# Mutating a nanobody against a Halomonas Mor family protein

The target is a Mor transcription activator family protein from Halomonas.

Target sequence: MEQSLDEISIADAYLEGVITDDDLLAESGENFGALVVACGEMAARLVDAYGGTRLYVPCRLDPGGQLAQALGEQSAQTLIDLCEREDVGVPRLMSLRRTIRNQKIVALRETGAAPAKLALHFNLTERQIHSIVRQHRIQAKA

Starting nanobody, numbered sequentially along the chain: QVQLVESGGGLVQAGGSLRLSCAASGSTSGIILMGWYRQAPGKQRELVAAILIGYSSLYADSVKGRFTLSRDNAKNTVYLQMNSLKPEDTAVYYCNVYQKGAYWGQGTQVTVSS

Computed backbone of the complex, before any changes:
């Protein structure tokens, strides 16, 4: 029921300033958190490409390889420089994805988009749309 | 603060095309969506299309397949390419950006004659 969360891009949100290093760190373990501290952009790209998996980091970048295509050449080289020949557990950041999705839903409701349209677009029910908006309103008052 | 400058509206015959643009300036970090709404006389404002940062774009059913929303990130400009225009598309079109709250353009008139 939360398949739309996998479609949220952490890297896009990071690059656009919607989320920060602190947001990434809040849901990261110690090992992945060190990558966030070193380079938040690379870490966000890792989440999009490898979230929920364990990634073996090679000792050299293959410019045409999967890692370079997934992260971009610069981020892939940064990862290698930090973690060559290590396994890296990459979190999914599901709580953060939910927060980002819900921000979009609230924004669209405030500008007049119909709940039924949002339910279809985000793969939710109208009841869930109403609940998300209500929870945001409660939190804004707190 | 975000400032929005719209352009590209006008009069066009049915079946024709127009391209609307909206340039955003100011403090543009943290924008979560950019899009277009429209309001015809006597009707409520309705969503036409929105770019949802980090997620798939949203289109009104009535414009899907005919309108295309795109973004030039380098210029912080969003475009609405409107093809196969119908008289029913006649409205004032408003650019919208959402950050911590909604920002709206002044609106640009699109008139489609039969």
């Amino acid at each position: 029921m939360e398949q739309s969360l996998d479609e949220i891009s952490i890297a896009d949100a990071y690059l656009e300033g919607v989320i920060t290093d602190d947001d990434l760190l809040a849901e990261s373990g110690e090992n992945f958190g060190a990558l966030v501290v070193a380079c938040g952009e690379m870490a966000a790209r890792l989440v999009d490409a490898y979230g929920g998996t364990r990634l073996y980091v090679p000792c050299r970048l293959d410019p045409g390889g999967q890692l370079a295509q997934a992260l971009g050449e610069q981020s892939a080289q940064t990862l290698i420089d930090l973690c060559e020949r290590e396994d890296v557990g990459v979190p999914r950041l599901m709580s953060l994805r939910r927060t980002i999705r819900n921000q979009k839903i609230v924004a669209l409701r405030e500008t007049g988009a119909a709940p039924a349209k949002l339910a279809l677009h985000f793969n939710l029910t109208e009841r869930q749309i109403h609940s998300i908006v209500r929870q945001h309103r409660i939190q804004a008052k707190a | 603060q975000v400032q929005l400058v719209e352009s590209g509206g006008g009069l066009v015959q049915a079946g024709g095309s127009l391209r609307l643009s909206c340039a955003a300036s100011g403090s543009t970090s943290g924008i979560i969506l950019m899009g277009w709404y429209r309001q015809a006389p006597g009707k409520q404002r309705e969503l036409v299309a929105a770019i949802l940062i980090g997620y798939s774009s949203l289109y009104a059913d009535s414009v899907k397949g005919r309108f295309t929303l795109s973004r030039d990130n380098a210029k912080n400009t969003v475009y609405l390419q409107m093809n196969s225009l119908k008289p029913e598309d006649t409205a004032v079109y408003y650019c919208n950006v959402y950050q911590k709250g909604a920002y709206w353009g002044q609106g640009t008139q699109v008139t489609v004659s039969s």

All structures and binding effects here are predicted rather than measured, and they could be mistaken.

## The CDR loops and the target's helices

With L to A at position 33, in the binder's CDR1, predicted binding improves. Leucine rests against the target's A107 and L108, whereas alanine only grazes A107.

The benefit may come from letting the neighbors settle differently: binder I53 now reaches target V18 and K104, and binder Y37 meets target G112. Some contacts disappear, including a backbone hydrogen bond from binder G54 to target S9. This candidate becomes the running best.

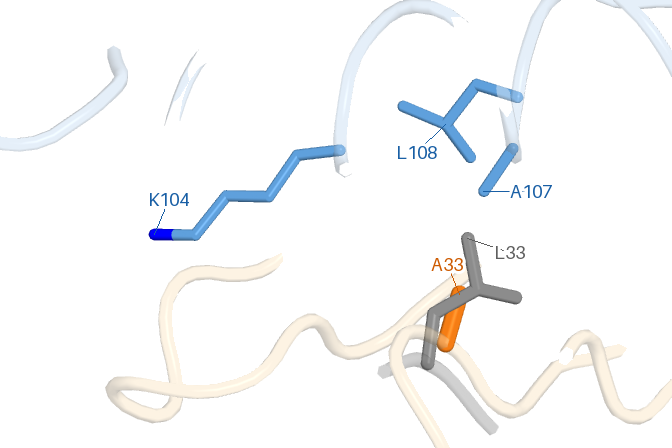
L to A at position 33, with the old side chain in gray, the new one in orange, and target K104, A107 and L108 in blue. Only one of the repeated predictions is pictured each time, with dashes for its possible hydrogen bonds; the discussion ignores those that don't recur across predictions.

Carrying G to Q at position 54, in CDR2, the nanobody is predicted to bind far more weakly than the running best. Glycine only brushes target Q3, while glutamine lies against I8 and S9 and hydrogen-bonds to the S9 backbone. Those added contacts don't explain the decline. The loop may need a backbone shape that glycine adopts more easily.

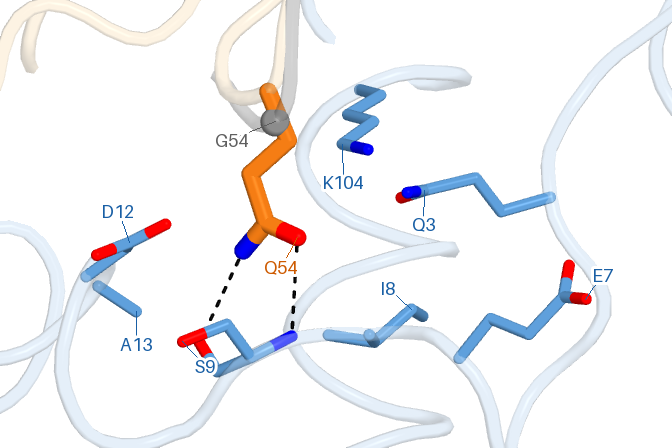
G to Q at position 54, near target Q3, I8 and S9.

Once Y to K at position 59 in CDR2 and A to Q at position 102 in CDR3 are introduced, the nanobody becomes a much weaker binder in the prediction. Beforehand, the Y59 backbone hydrogen-bonds to target K117, and A102 skims target T111. Afterward, no reliable bound structure emerges. A lysine near K117 could bring charge repulsion, but either mutation might be responsible.

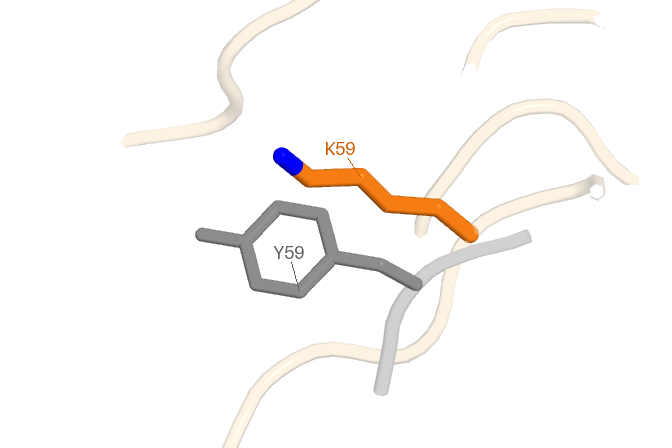
Y to K at position 59, with no target residue close enough to draw.

Following I to G at position 31, in CDR1, computed binding is sharply reduced. Both residues make only glancing contact with target E16 and V18, so the contacts offer no explanation. Perhaps glycine leaves the loop too flexible.

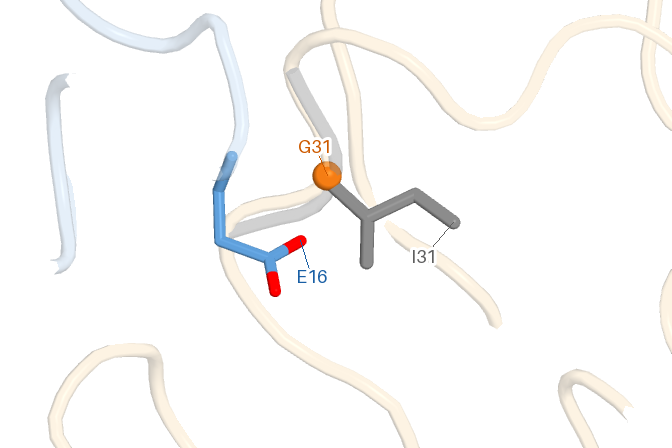
I to G at position 31, beside target E16.

With L to I at position 52 in place, the binder is expected to fall far short of the running best. This CDR2 leucine nestles against target K104 and L108, and the isoleucine version cannot be placed with confidence. The two are equally large and both hydrophobic, but isoleucine branches closer to the backbone, suggesting that shape matters here.

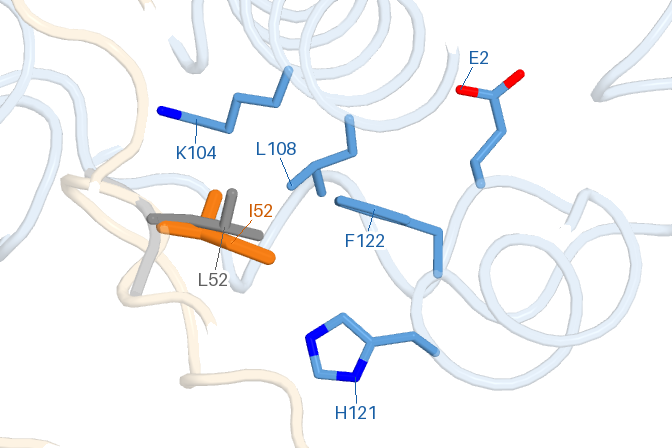
L to I at position 52, near target K104, L108 and F122.

## Around the target's E16 and V18

With I to R at position 31 and I to L at position 32, modelled binding weakens. Arginine could pair with the acidic target E16, yet it remains at the fringe of E16 and V18. At position 32, leucine keeps isoleucine's contacts with target V18 and Q103 but loses K104.

Binder L52 and I53 also lose their packing against K104, which may outweigh gains elsewhere in CDR2. The effects of the two mutations can't be separated.

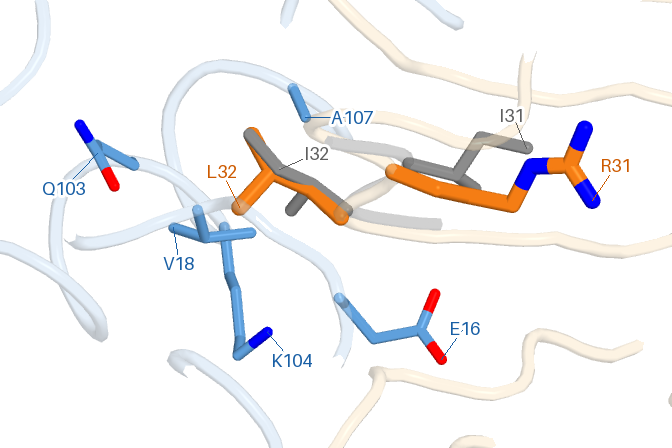
I to R at position 31 and I to L at position 32, near target E16, V18, Q103 and K104.

Carrying G to P at position 30, in CDR1, the candidate is predicted to be a far weaker binder than the running best. G30 makes a backbone-to-backbone hydrogen bond with target E16, and the mutant has no dependable binding pose. Proline restricts the backbone and lacks an amide hydrogen, either of which could disrupt that pairing.

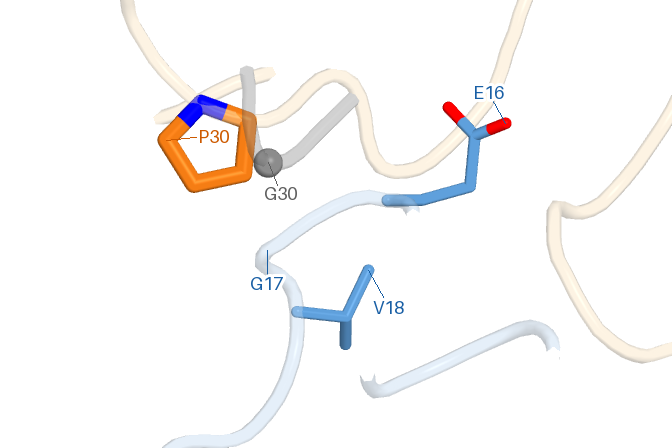
G to P at position 30, beside target E16, G17 and V18.

Once G to W at position 54 and Y to G at position 98 are introduced, the expected binding becomes much weaker. G54 hardly meets target Q3, but Y98, in CDR3, lies against target A107 and E110 and hydrogen-bonds to E110. The new complex is too uncertain to interpret. Crowding in CDR2, loss of the tyrosine, or both could be the cause.

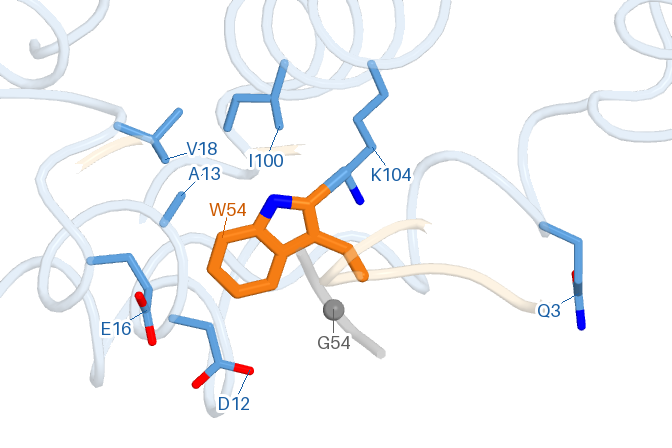
G to W at position 54, with target residues including Q3, D12, E16 and K104.

Following I to V at position 53, in CDR2, predicted binding is enhanced. Valine keeps the packing against target E16 and the backbone hydrogen bond to K104, while trading packing against V18 and K104 for D12.

Being one carbon smaller may let the loop seat better. Binder G54 regains its backbone bond to target S9, and binder Y55 picks up contact with target S4 and a hydrogen bond to E7. V53 joins A33 in the running best.

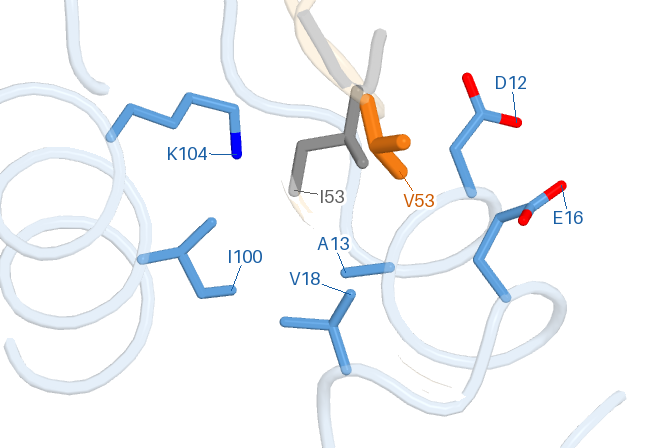
I to V at position 53, among target D12, E16, V18 and K104.

With V to Y at position 53 and Y to I at position 98 in place, the binder is predicted to underperform the running best by a wide margin. No trustworthy pose is found. Tyrosine may be too bulky for valine's spot beside target D12 and E16, while isoleucine cannot reproduce Y98's hydrogen bond to target E110.

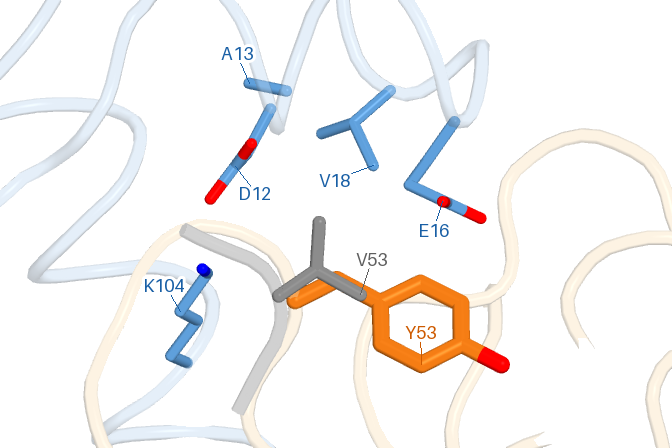
V to Y at position 53, near target D12, A13, E16 and K104.

## CDR2 and its CDR1 neighbors

With Y to E at position 59, computed binding weakens greatly. Glutamate might seem a natural partner for target K117, but it only keeps the backbone hydrogen bond that tyrosine already makes. Meanwhile, binder I32 loses target V18, and binder Y55 loses its S4 contact and E7 hydrogen bond. The Y59 ring may therefore help maintain the binder's own shape.

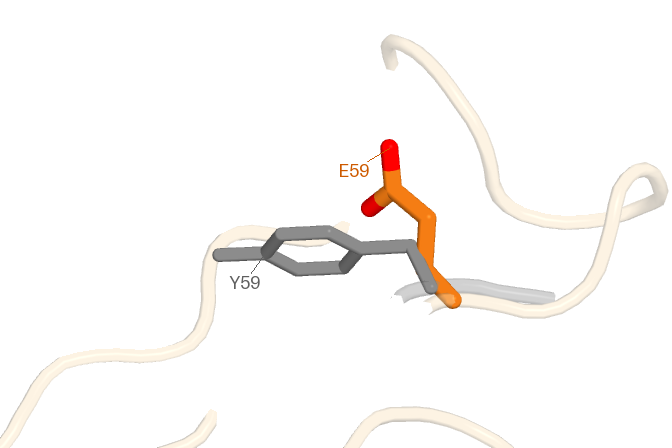
Y to E at position 59, with no target residue near enough to appear.

Carrying V to Q at position 53 and Y to K at position 98, the nanobody is expected to bind much less well than the running best. Its placement on the target is uncertain. Flexible polar chains replace both the compact valine beside target D12 and E16 and the ring against A107 and E110. Any attraction between lysine and E110 apparently fails to compensate.

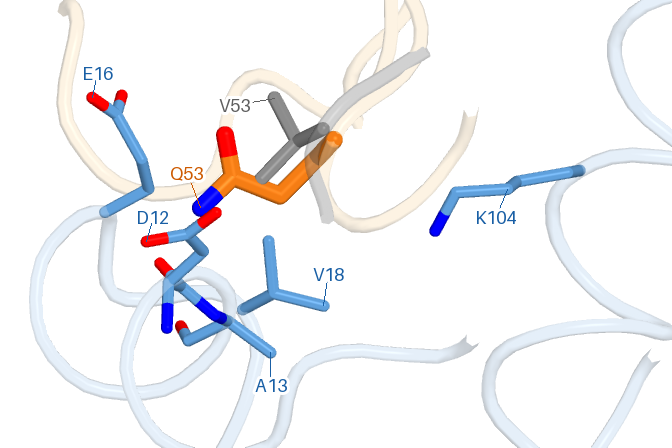
V to Q at position 53, laid onto the earlier design's pose, near target D12, E16 and K104.

Once I to V at position 32 is introduced, the nanobody is predicted to bind neither more tightly nor more weakly. Valine touches the same target residues, V18, Q103 and K104, so isoleucine's extra carbon seems dispensable. The running best keeps I32.

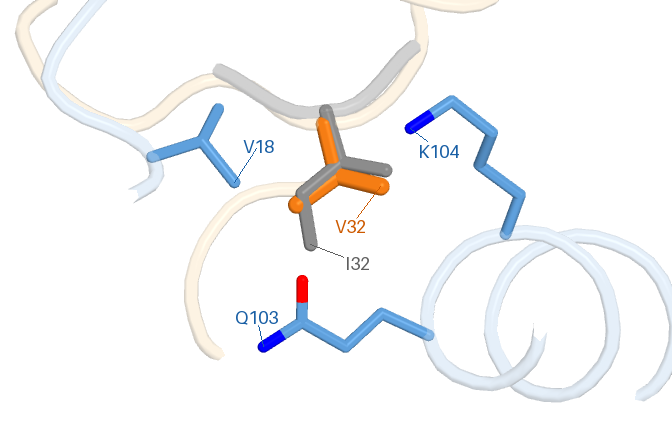
I to V at position 32, beside target V18, Q103 and K104.

Following T to V at position 28 and Y to S at position 55, modelled binding is enhanced. In CDR1, T28 has no consistent target contact, and valine just reaches E16. In CDR2, Y55 spreads across target S4, E7, I8, K104, H121 and F122, hydrogen-bonding to E7 and the H121 backbone. Serine merely brushes S9 and D12.

Despite those losses, binder S29 and the I31 backbone gain hydrogen bonds with target E16, and binder V53 meets target A13. A better fit around E16 may explain the gain, though neither mutation can be credited alone. Both enter the running best.

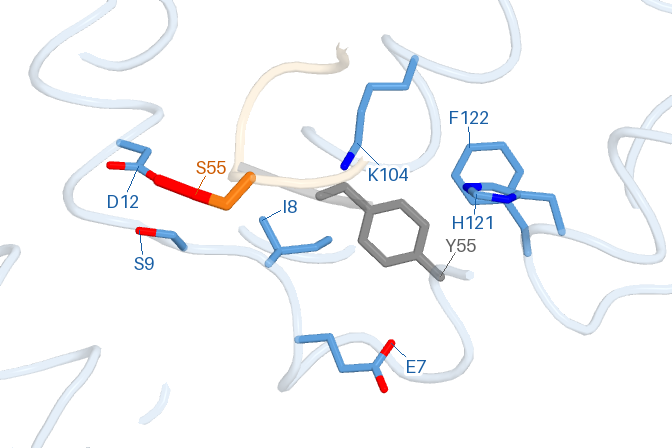
Y to S at position 55, with target residues including E7, S9, D12, H121 and F122.

## Along the target's Q103 to T111

With Y to L at position 98 in place, the binder falls far behind the running best in predicted binding. Leucine keeps contact with target A107 and adds L108, but gives up both the packing and the hydrogen bond with E110. The bonds from binder S29 and I31 to target E16 also vanish. Hydrophobic contact alone seems a poor substitute for a ring tipped with a hydroxyl.

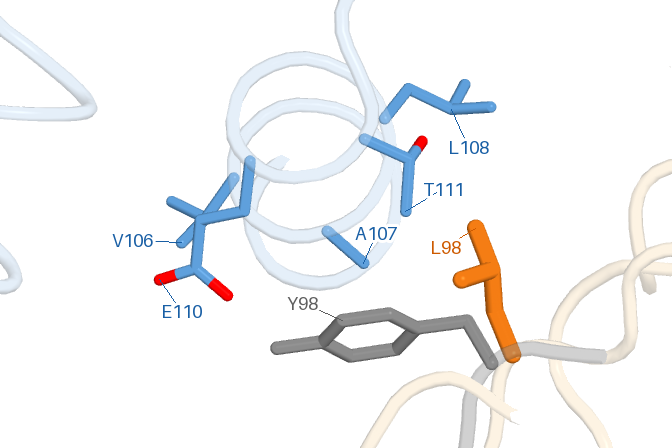
Y to L at position 98, near target A107, L108 and E110.

With I to L at position 31 and L to W at position 52, expected binding drops steeply. In the running best, the I31 backbone bonds to target E16, and L52 sits against target K104 and L108. The candidate yields no convincing arrangement. Tryptophan could overfill a site where even isoleucine fares poorly, although position 31 may contribute too.

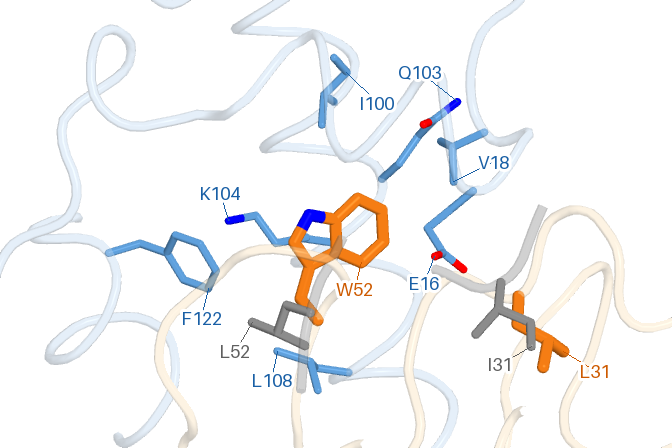
I to L at position 31 and L to W at position 52, near target E16, V18, K104 and L108.

Carrying I to N at position 32 and A to G at position 102, the nanobody is predicted to bind far more weakly than the running best. I32 leans on target Q103 and K104, and A102 lightly touches T111; their replacements cannot be positioned reliably. Polar asparagine may not suit a spot that accepts isoleucine or valine, and glycine may loosen CDR3.

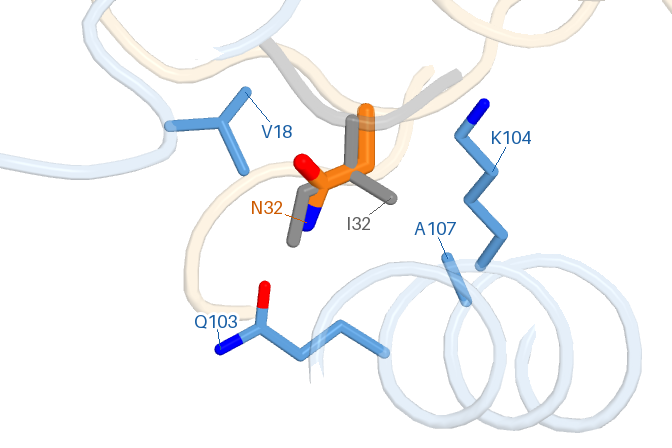
I to N at position 32, near target V18, Q103, K104 and A107.

## The whole interface

The best design overall carries T to V at position 28, L to A at position 33, I to V at position 53 and Y to S at position 55. Its predicted binding is far better than the starting nanobody's, and its interface is modelled with confidence.

Final sequence: QVQLVESGGGLVQAGGSLRLSCAASGSVSGIIAMGWYRQAPGKQRELVAAILVGSSSLYADSVKGRFTLSRDNAKNTVYLQMNSLKPEDTAVYYCNVYQKGAYWGQGTQVTVSS

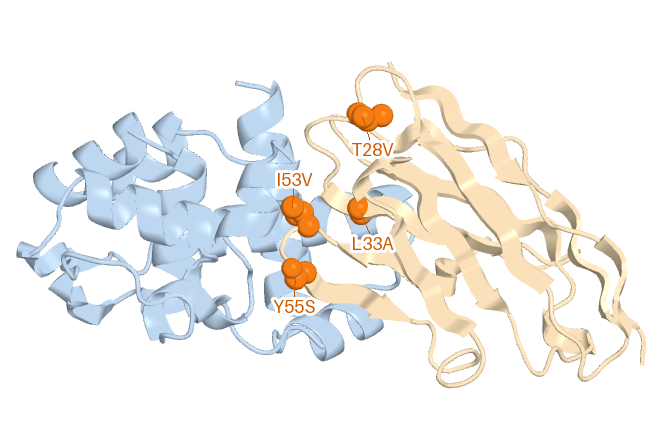
The final complex, with the target in pale blue, the binder in pale orange, and side chains that differ from the start as orange spheres.

Against this target, the predictions favor close backbone contact. Binder residues 29 to 31 hydrogen-bond with target E16, while the backbones of V53, G54 and Y59 bond to target K104, S9 and K117, respectively. The unmutated framework adds salt bridges from R71 to target E16 and from D61 to target K117, with Y37 and W104 against target T111.

For the binder's side chains, they favor isoleucine or valine at 32, leucine at 52, and tyrosine at 98 to reach target E110. Smaller residues suit positions 33 and 53, as does serine at 55 when paired with valine at 28.

They argue against replacing the glycines at 30 and 54, stripping the side chain from 31, putting a charge at 59, or giving up L52 or Y98. The favored binder has compact side chains where its loops approach the target, with hydrophobic contacts and a hydrogen-bonding tyrosine along the target's helix.